# Mutating a minibinder against a Pseudomonas thioesterase domain

The binder covers a patch of the target where an exposed β-strand runs between helices. The strand offers backbone hydrogen bonds, and the helices present a mixture of hydrophobic side chains and arginines. The target is a thioesterase domain-containing protein from an unclassified Pseudomonas, and the binder has 65 residues.

Target sequence: MYAHKFHRRAGDPNDLAGKIRLICFASSVGEQVQFRRWSSQLSDHIELLAVDTPMFAQLSGAEALPALIERLSTYLGSPHALFAQGASGAVAYQVAEAAQRRFPGCTRHVFVSSCNAPEPSDPALNIPLTVLYPAGAATALASWRDYNHRELELIELPNPQPGDSRGQQRLLQIINTHLGLLSL

Starting binder sequence: MKKKEVIIIRFPLRKNPDGSLSLVITVIAFEEDEDVDDEEFLEAVKKNTDDEEYIEEIEEALKAN

The predicted pose of the binder on its target:
């Protein structure tokens, strides 16, 4: 049956058990490099995968989404979490919805930063969702106010200052904490 | 040291001779030690793709940050 296990439980050093992929949707090569540099600051159980999606916005998502899901299917069939910033938030949400249907239980968490709430969809996501926003981002926060999701968490990050890494450090701490609990 | 799988999935847009656009899916995959520096990372990318425009973009992004 579909409950047949391909994945071993957490704590087995010889397979994917106890590890989780963080799939990050980059809208630029600069973001891709940024995400790669996160790898050394993430817990050892978190394996980062960067997906370059700048063309997604130009092709109106719908045409690119099936191709993206098919290419990601190997990774979506194993424990993973999703991360996106800004305009890429819509991509992360769409991927989560598709993964929930095709690979139930494999998407453990969705993190979106500095982005607006997606248009309501049916069915709603049944995956923990953490929304990160910088101080003063009233427009992004307002779009989430009416978004009813049972496992929705809204977290304000420190307002960025030139040369101030506190926002990034806090974001990585949140990711490590949320995905560390999933690994245990 | 622990090795880490690096997987980069790109969807570059290519313009066809007839003016239409094509989506080309490219995967760059390799293993590296978790603690490699930016120069070693760049060299690994160069060994695993011949996309010169992408390599140049990576170089510029690494210098900017």
């Amino acid at each position: 049956m579909y409950a047949h296990k391909f994945h071993r439980r957490a704590g087995d050093p010889n397979d994917l058990a106890g590890k989780i992929r963080l799939i990050c949707f980059a809208s630029s090569v600069g973001e891709q490099v940024q995400f790669r540099r996160w790898s050394s600051q993430l817990s050892d159980h978190i394996e980062l995968l960067a997906v370059d999606t700048p063309m997604f916005a130009q092709l109106s998502g719908a045409e690119a989404l099936p191709a993206l899901i098919e290419r990601l299917s190997t990774y979506l069939g194993s424990p993973h979490a999703l991360f996106a910033q800004g305009a890429s938030g819509a991509v992360a949400y769409q991927v989560a919805e598709a993964a929930q249907r095709r690979f139930p239980g494999c998407t453990r968490h969705v993190f979106v930063s500095s982005c607006n709430a997606p248009e309501p969809s049916d069915p709603a996501l049944n995956i923990p969702l953490t929304v990160l926003y910088p101080a003063g981002a009233a427009t992004a926060l307002a779009s989430w106010r009416d978004y009813n999701h049972r496992e929705l968490e809204l977290i304000e990050l420190p307002n960025p200052q030139p040369g101030d890494s506190r926002g990034q450090q806090r974001l990585l701490q949140i990711i490590n904490t949320h995905l560390g609990l999933l690994s245990l | 040291m622990k090795k880490k799988e690096v997987i980069i999935i790109r969807f570059p847009l290519r313009k066809n001779p007839d003016g239409s656009l094509s989506l080309v899916i490219t995967v760059i995959a390799f293993e590296e030690d978790e603690d490699v520096d930016d120069e070693e990372f760049l060299e690994a990318v160069k060994k695993n793709t011949d996309d010169e425009e992408y390599i140049e973009e990576i170089e510029e992004a690494l210098k900017a940050n």

At the outset, the binder's first strand pairs with target Ala50 and Asp52. Its second helix lies against target Val29 and Val33, and its Glu32 and Asp38 form salt bridges with target Arg36.

Every structure and binding effect described here is computed, not measured. Each design is made from, and compared with, the baseline, meaning the best design so far. Mutated positions always belong to the binder.

## Design 1

Glutamine in place of Lys2, valine in place of Leu23, lysine in place of Ile25 and tyrosine in place of Glu32 give a predicted loss. No reliable pose emerges, so the new contacts are unknown. Previously, Leu23 touched target Met55 and Ala64, Ile25 rested on target Arg71, and Glu32 paired with target Arg36. Losing that charge pair or placing lysine beside arginine could each be costly. The starting binder remains the baseline.

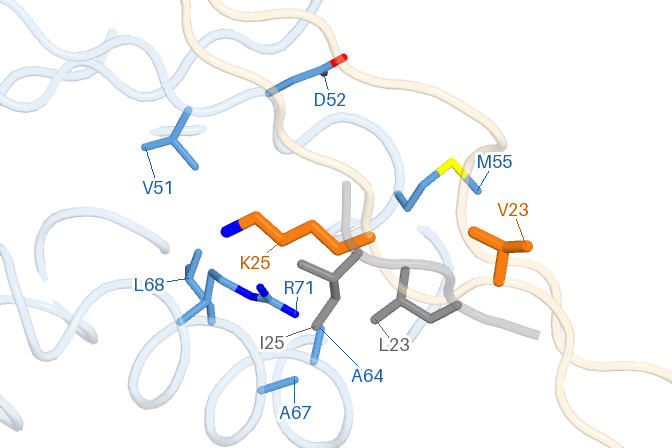
Valine in place of Leu23 and lysine in place of Ile25, laid onto the earlier pose near target Met55, Ala64 and Arg71, with old side chains gray, new ones orange and target residues blue. Here and below, any dashes link polar atoms that lie close in one sampled model; the discussion ignores those that don't recur across predictions.

## Design 2

With leucine in place of Glu5, threonine in place of Ile7 and histidine in place of Phe30, the modelled interface improves. Leu5 removes a negative charge from beside target Glu47, plausibly relieving repulsion. Thr7, β-branched like isoleucine and well suited to a strand, keeps the backbone bond to target Ala50 and the packing on Leu49, though it loses Tyr75. Position 30 makes no lasting contact either way. The credit cannot be divided, and all three mutations enter the baseline.

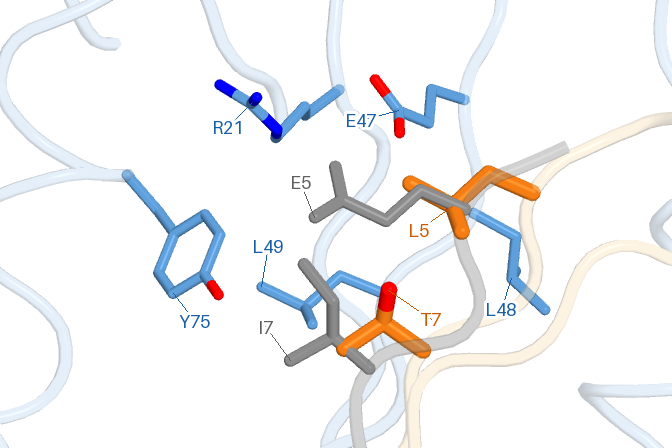
Threonine in place of Ile7 and leucine in place of Glu5, with target Glu47, Leu48, Leu49 and Tyr75.

## Design 3

Phenylalanine in place of Leu13, together with valine in place of Glu32, is disfavored by the calculation. The ring extends position 13's reach from target Met55 to Phe56 and Leu59 as well. Valine, however, cannot form the salt bridge to target Arg36, and the extra hydrophobic contact may not compensate. Neither mutation is kept.

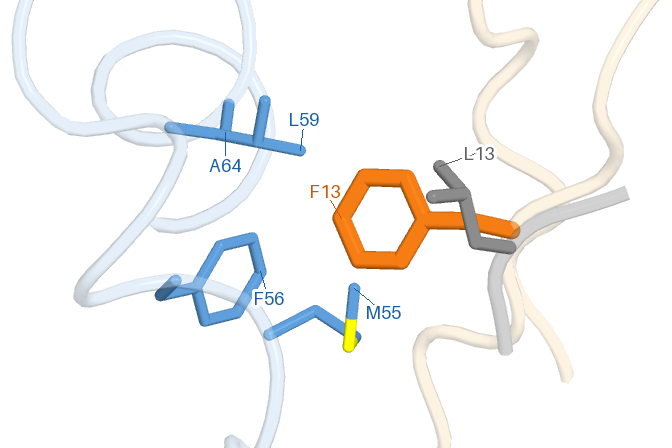
Phenylalanine in place of Leu13, with the old binder laid onto the new pose, near target Met55, Phe56 and Leu59.

## Design 4

Valine in place of Ile9, tyrosine in place of Phe11, threonine in place of Glu32 and glutamine in place of Glu34 bring a large predicted loss. The binder can no longer be placed with confidence. In the baseline, Ile9 packs against target Leu49 and Tyr75, and Phe11 against Val51, Leu68 and Arg71. Shortening one and adding a hydroxyl to the other may spoil this hydrophobic fit, but the Glu32 charge goes too. The baseline stands.

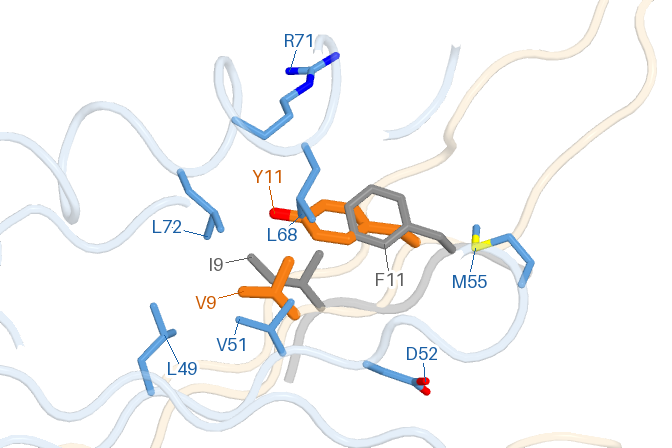
Tyrosine in place of Phe11 and valine in place of Ile9, near target Leu49, Val51, Leu68 and Arg71.

## Design 5

When arginine is put in place of both Phe11 and Ile25, the modelled interface deteriorates. Arg11 gives up the ring's packing and only grazes target Asp52, while Arg25 scarcely reaches target Arg71. Positive charges probably suit neither the hydrophobic patch nor its bordering arginine. Both mutations are discarded.

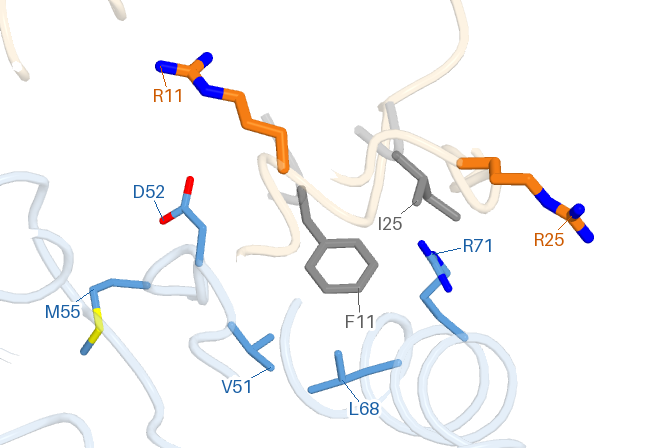
Arginine in place of Phe11 and Ile25, with target Val51, Asp52, Leu68 and Arg71.

## Design 6

Aspartate in place of Val36 yields a predicted gain. The valine only brushed target Arg36, Arg37 and Ser40, and the aspartate has no persistent contact, so direct interactions do not explain the result. A negative charge near those arginines may help at a distance. Elsewhere, binder Lys4 gains contact with target Asp44 and a hydrogen bond to the Ile46 backbone. Asp36 joins the baseline.

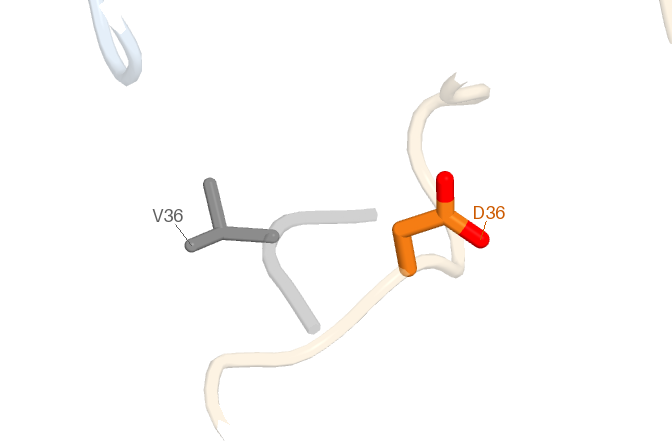
Aspartate in place of Val36, with the old binder laid onto the new pose and no target residue close enough to be drawn.

## Design 7

Isoleucine in place of Phe41 and phenylalanine in place of Tyr54 are strongly disfavored by the calculation. No dependable pose remains. Phe41 had lain against target Arg36, while Tyr54 touched target Val29 and hydrogen-bonded to Gln32. One mutation removes an aromatic face from beside an arginine and the other removes a hydroxyl, and either could be responsible. The baseline is unchanged.

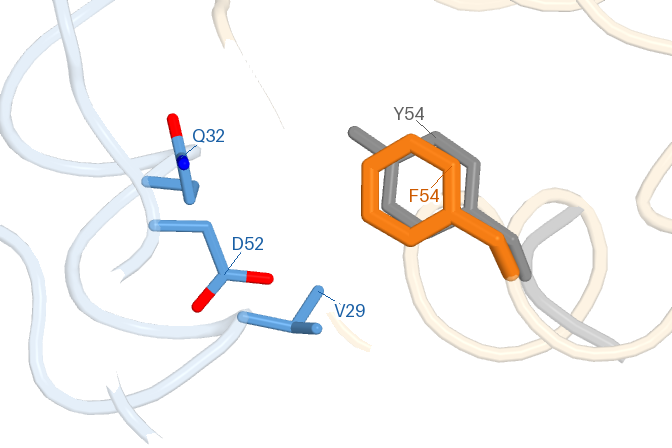
Phenylalanine in place of Tyr54, near target Val29, Gln32 and Asp52.

## Design 8

Tyrosine in place of Ile9, methionine in place of Ile58 and glutamine in place of Asn65 leave predicted binding about the same. Tyr9 preserves the strand pairing, trades target Leu49 for Val51, Arg71 and Leu72, and hydrogen-bonds to the Arg71 backbone. Meanwhile, binder Phe11 loses target Leu72 and binder Leu23 loses its bond to Arg71, so the changes may cancel. Met58 still touches target Val29, and Gln65 stays beside target Arg37. None is adopted.

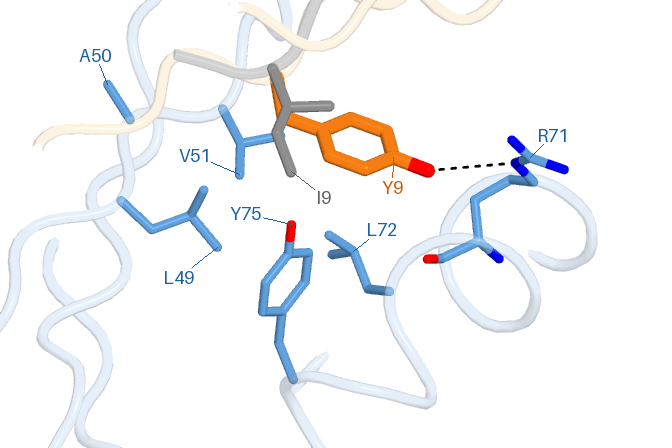
Tyrosine in place of Ile9, among target Val51, Arg71, Leu72 and Tyr75.

## Design 9

Glutamine in place of Asn65, alone, makes no appreciable difference to the calculation. A backbone hydrogen bond to target Arg37 gives way to packing on Val33 and Arg37, apparently an even exchange. The baseline keeps Asn65.

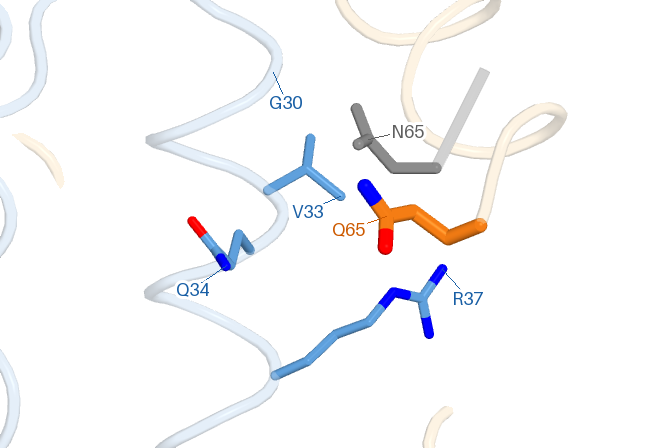
Glutamine in place of Asn65, near target Val33, Gln34 and Arg37.

## Design 10

Histidine in place of Arg10, combined with glutamine in place of Asn65, is favored by the calculation. Since Gln65 alone was neutral, and again sits against target Arg37, histidine is the likely cause. It replaces the salt bridge to target Asp52 with a hydrogen bond and touches Pro54. New backbone bonds join binder Ile9 to target Gln32 and binder Phe11 to target Met55, suggesting that the compact side chain lets the strand settle better. Both mutations are carried forward.

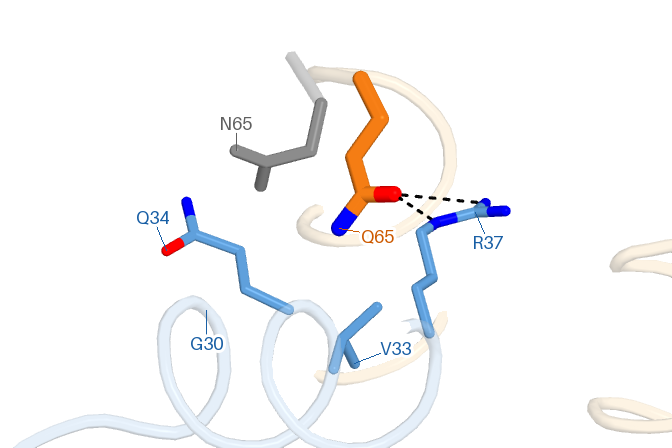
Glutamine in place of Asn65, shown with target Gly30, Val33, Gln34 and Arg37.

## Design 11

Lysine in place of Leu23, serine in place of Asp37, glutamate in place of Lys47 and glutamine in place of Glu57 produce a predicted gain. Position 23 moves from target Met55 to Ala67 and makes a backbone hydrogen bond with Arg71. Gln57 keeps the packing on target Val29 while removing a negative charge near Asp52, which may ease repulsion. Binder positions 37 and 47 have little or no contact before or after. No mutation is isolated, and all four pass into the baseline.

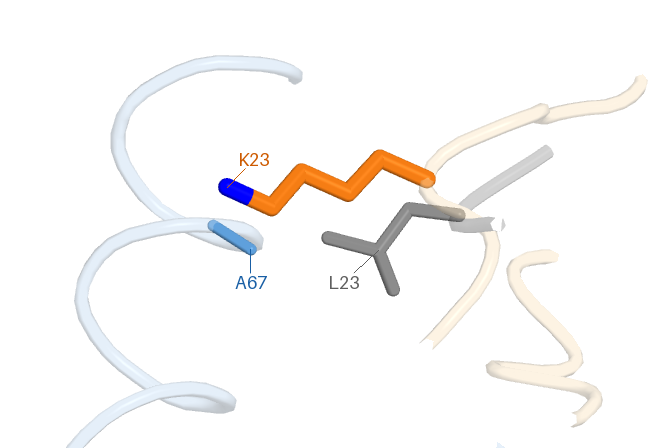
Lysine in place of Leu23, with the old binder laid onto the new pose, beside target Ala67.

## Design 12

With phenylalanine in place of Leu13, glutamate in place of Ser22 and threonine in place of Val27, the modelled interface deteriorates. Phe13 leaves target Ala64 for Met55 and Leu59, and binder Lys23 loses target Ala67. Thr27 gains a hydrogen bond to target Arg71, while position 22 remains out of contact. As in design 3, the ring finds new partners in a poorer design, though its own effect is unresolved. The set is dropped.

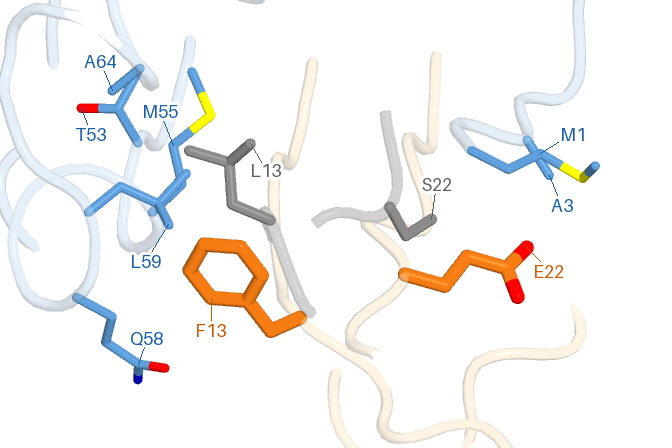
Phenylalanine in place of Leu13 and glutamate in place of Ser22, near target Met55, Leu59 and Ala64.

## Design 13

Valine in place of Glu32, this time alone, causes a large predicted loss. Glutamate both packed against target Arg36 and paired with its charge, whereas the short, neutral valine hardly reaches Arg36 or Ser39. Binder Asp36 picks up a salt bridge to that arginine, evidently without making up the difference. Removing Glu32 may therefore also have contributed to the losses in designs 1, 3 and 4. The glutamate stays.

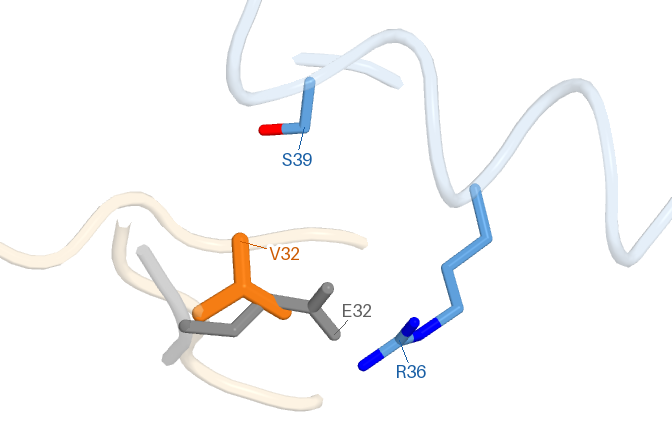
Valine in place of Glu32, with target Arg36 and Ser39.

## Design 14

Methionine in place of Leu5, aspartate in place of Glu34 and tyrosine in place of Asp38 are disfavored by the calculation. Met5 gains contact with target Ala10, and Asp34 a backbone hydrogen bond with target Arg36. Tyr38 packs on target Val33 and Arg36 but forfeits the salt bridges to Arg36 and Arg37. Binder Glu32 also loses its bridge, although binder Asp35 forms one. Disruption of this charge network is a likely cause, and the baseline is retained.

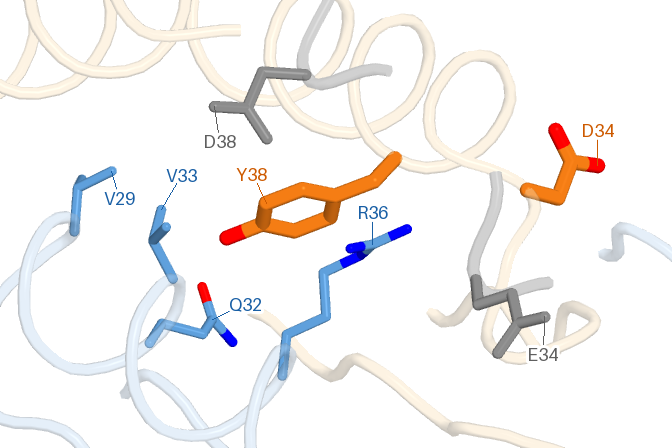
Tyrosine in place of Asp38 and aspartate in place of Glu34, with the old binder laid onto the new pose, near target Val33 and Arg36.

## Design 15

Tryptophan in place of Lys4 makes the modelled interface deteriorate sharply. Lysine hydrogen-bonded to the backbone of target Ser39, Leu42, Ser43 and Ile46, where a helix gives way to a loop and strand. Such a cluster of carbonyl oxygens suits a flexible, positively charged tip. Tryptophan merely rests on target Ser39 and Ser40, and the lost bonds probably explain the result. Lys4 is kept.

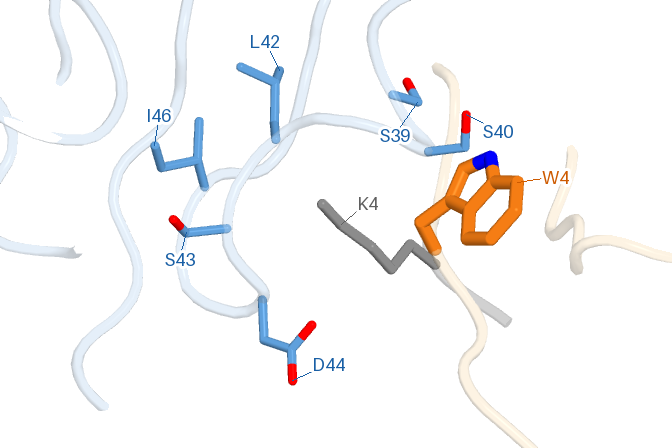
Tryptophan in place of Lys4, near target Ser39, Ser40, Leu42, Ser43 and Ile46.

## Design 16

Restoring asparagine in place of Gln65 leaves the prediction essentially level. The shorter amide keeps a hydrogen bond to target Gln34 but loses Arg37. As in design 9, this terminal position seems to accept either residue. Gln65 remains in the baseline.

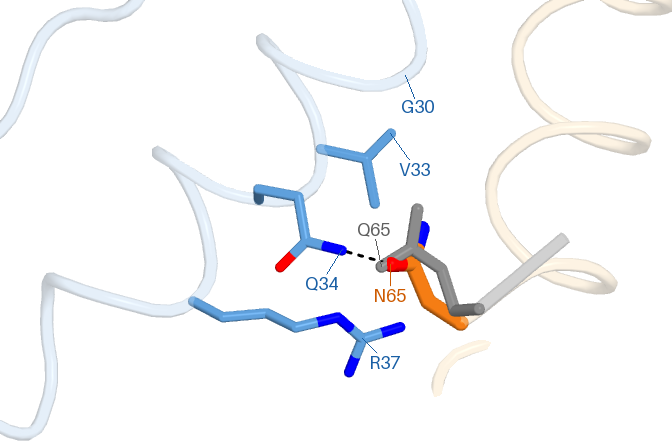
Asparagine in place of Gln65, near target Gln34 and Arg37.

## Design 17

Leucine in place of Pro12, aspartate in place of Ala29, glutamate in place of Ser37 and leucine in place of Thr49 lead to a large predicted loss. Proline just touched target Pro54, whereas Leu12 packs on Met55. The other positions have little or no contact before or after, and binder Ile9 loses its backbone bond to target Gln32. These contacts hardly account for so large an effect. Losing proline's rigidity or putting aspartate in a strand may disturb the binder's own fold. None is carried forward.

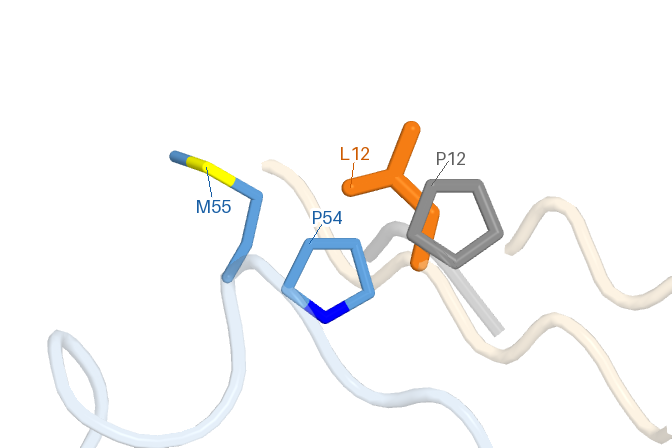
Leucine in place of Pro12, beside target Pro54 and Met55.

## What this target wants from a binder

The best binder is design 11, which combines the mutations of designs 2, 6, 10 and 11. It has a confidently modelled interface and is predicted to bind far better than the starting binder.

Final binder sequence: MKKKLVTIIHFPLRKNPDGSLSKVITVIAHEEDEDDSDEEFLEAVKENTDDEEYIEQIEEALKAQ

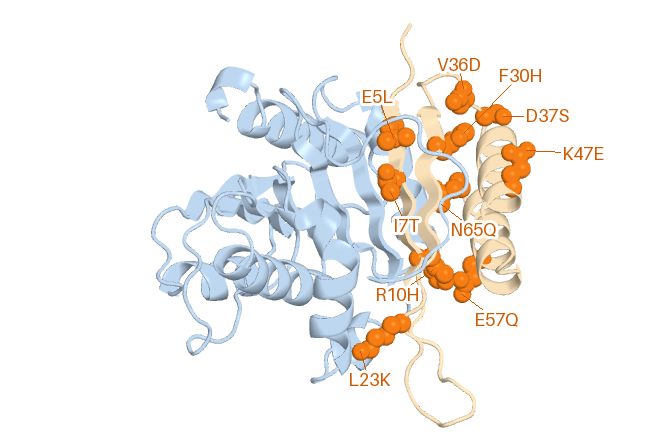
The whole final complex, with the target pale blue, the binder pale orange and the side chains that differ from the start as orange spheres.

The predictions favor a binder strand whose positions 7, 9 and 11 pair with the backbone of target Leu48, Ala50 and Asp52. Hydrophobic side chains at binder positions 9 and 11 cover target Leu49, Val51, Leu68 and Tyr75, and histidine is preferred to arginine at position 10, beside target Asp52.

The clearest side-chain requirements, each tested alone, are binder Lys4, which reaches the target backbone from Ser39 to Ile46, and binder Glu32, which pairs with target Arg36. Aspartate is also favored over valine at binder position 36. Evidence from combined mutations supports keeping binder Asp38 and Phe41 against the target's arginines, and binder Tyr54 bonded to target Gln32. Either amide serves at position 65.

The calculations suggest avoiding like charges near target Glu47, Asp52 and Arg71, although those changes were never isolated. Above all, they disfavor trading the charged anchors at positions 4 and 32 for hydrophobic side chains, even when new contacts appear in return.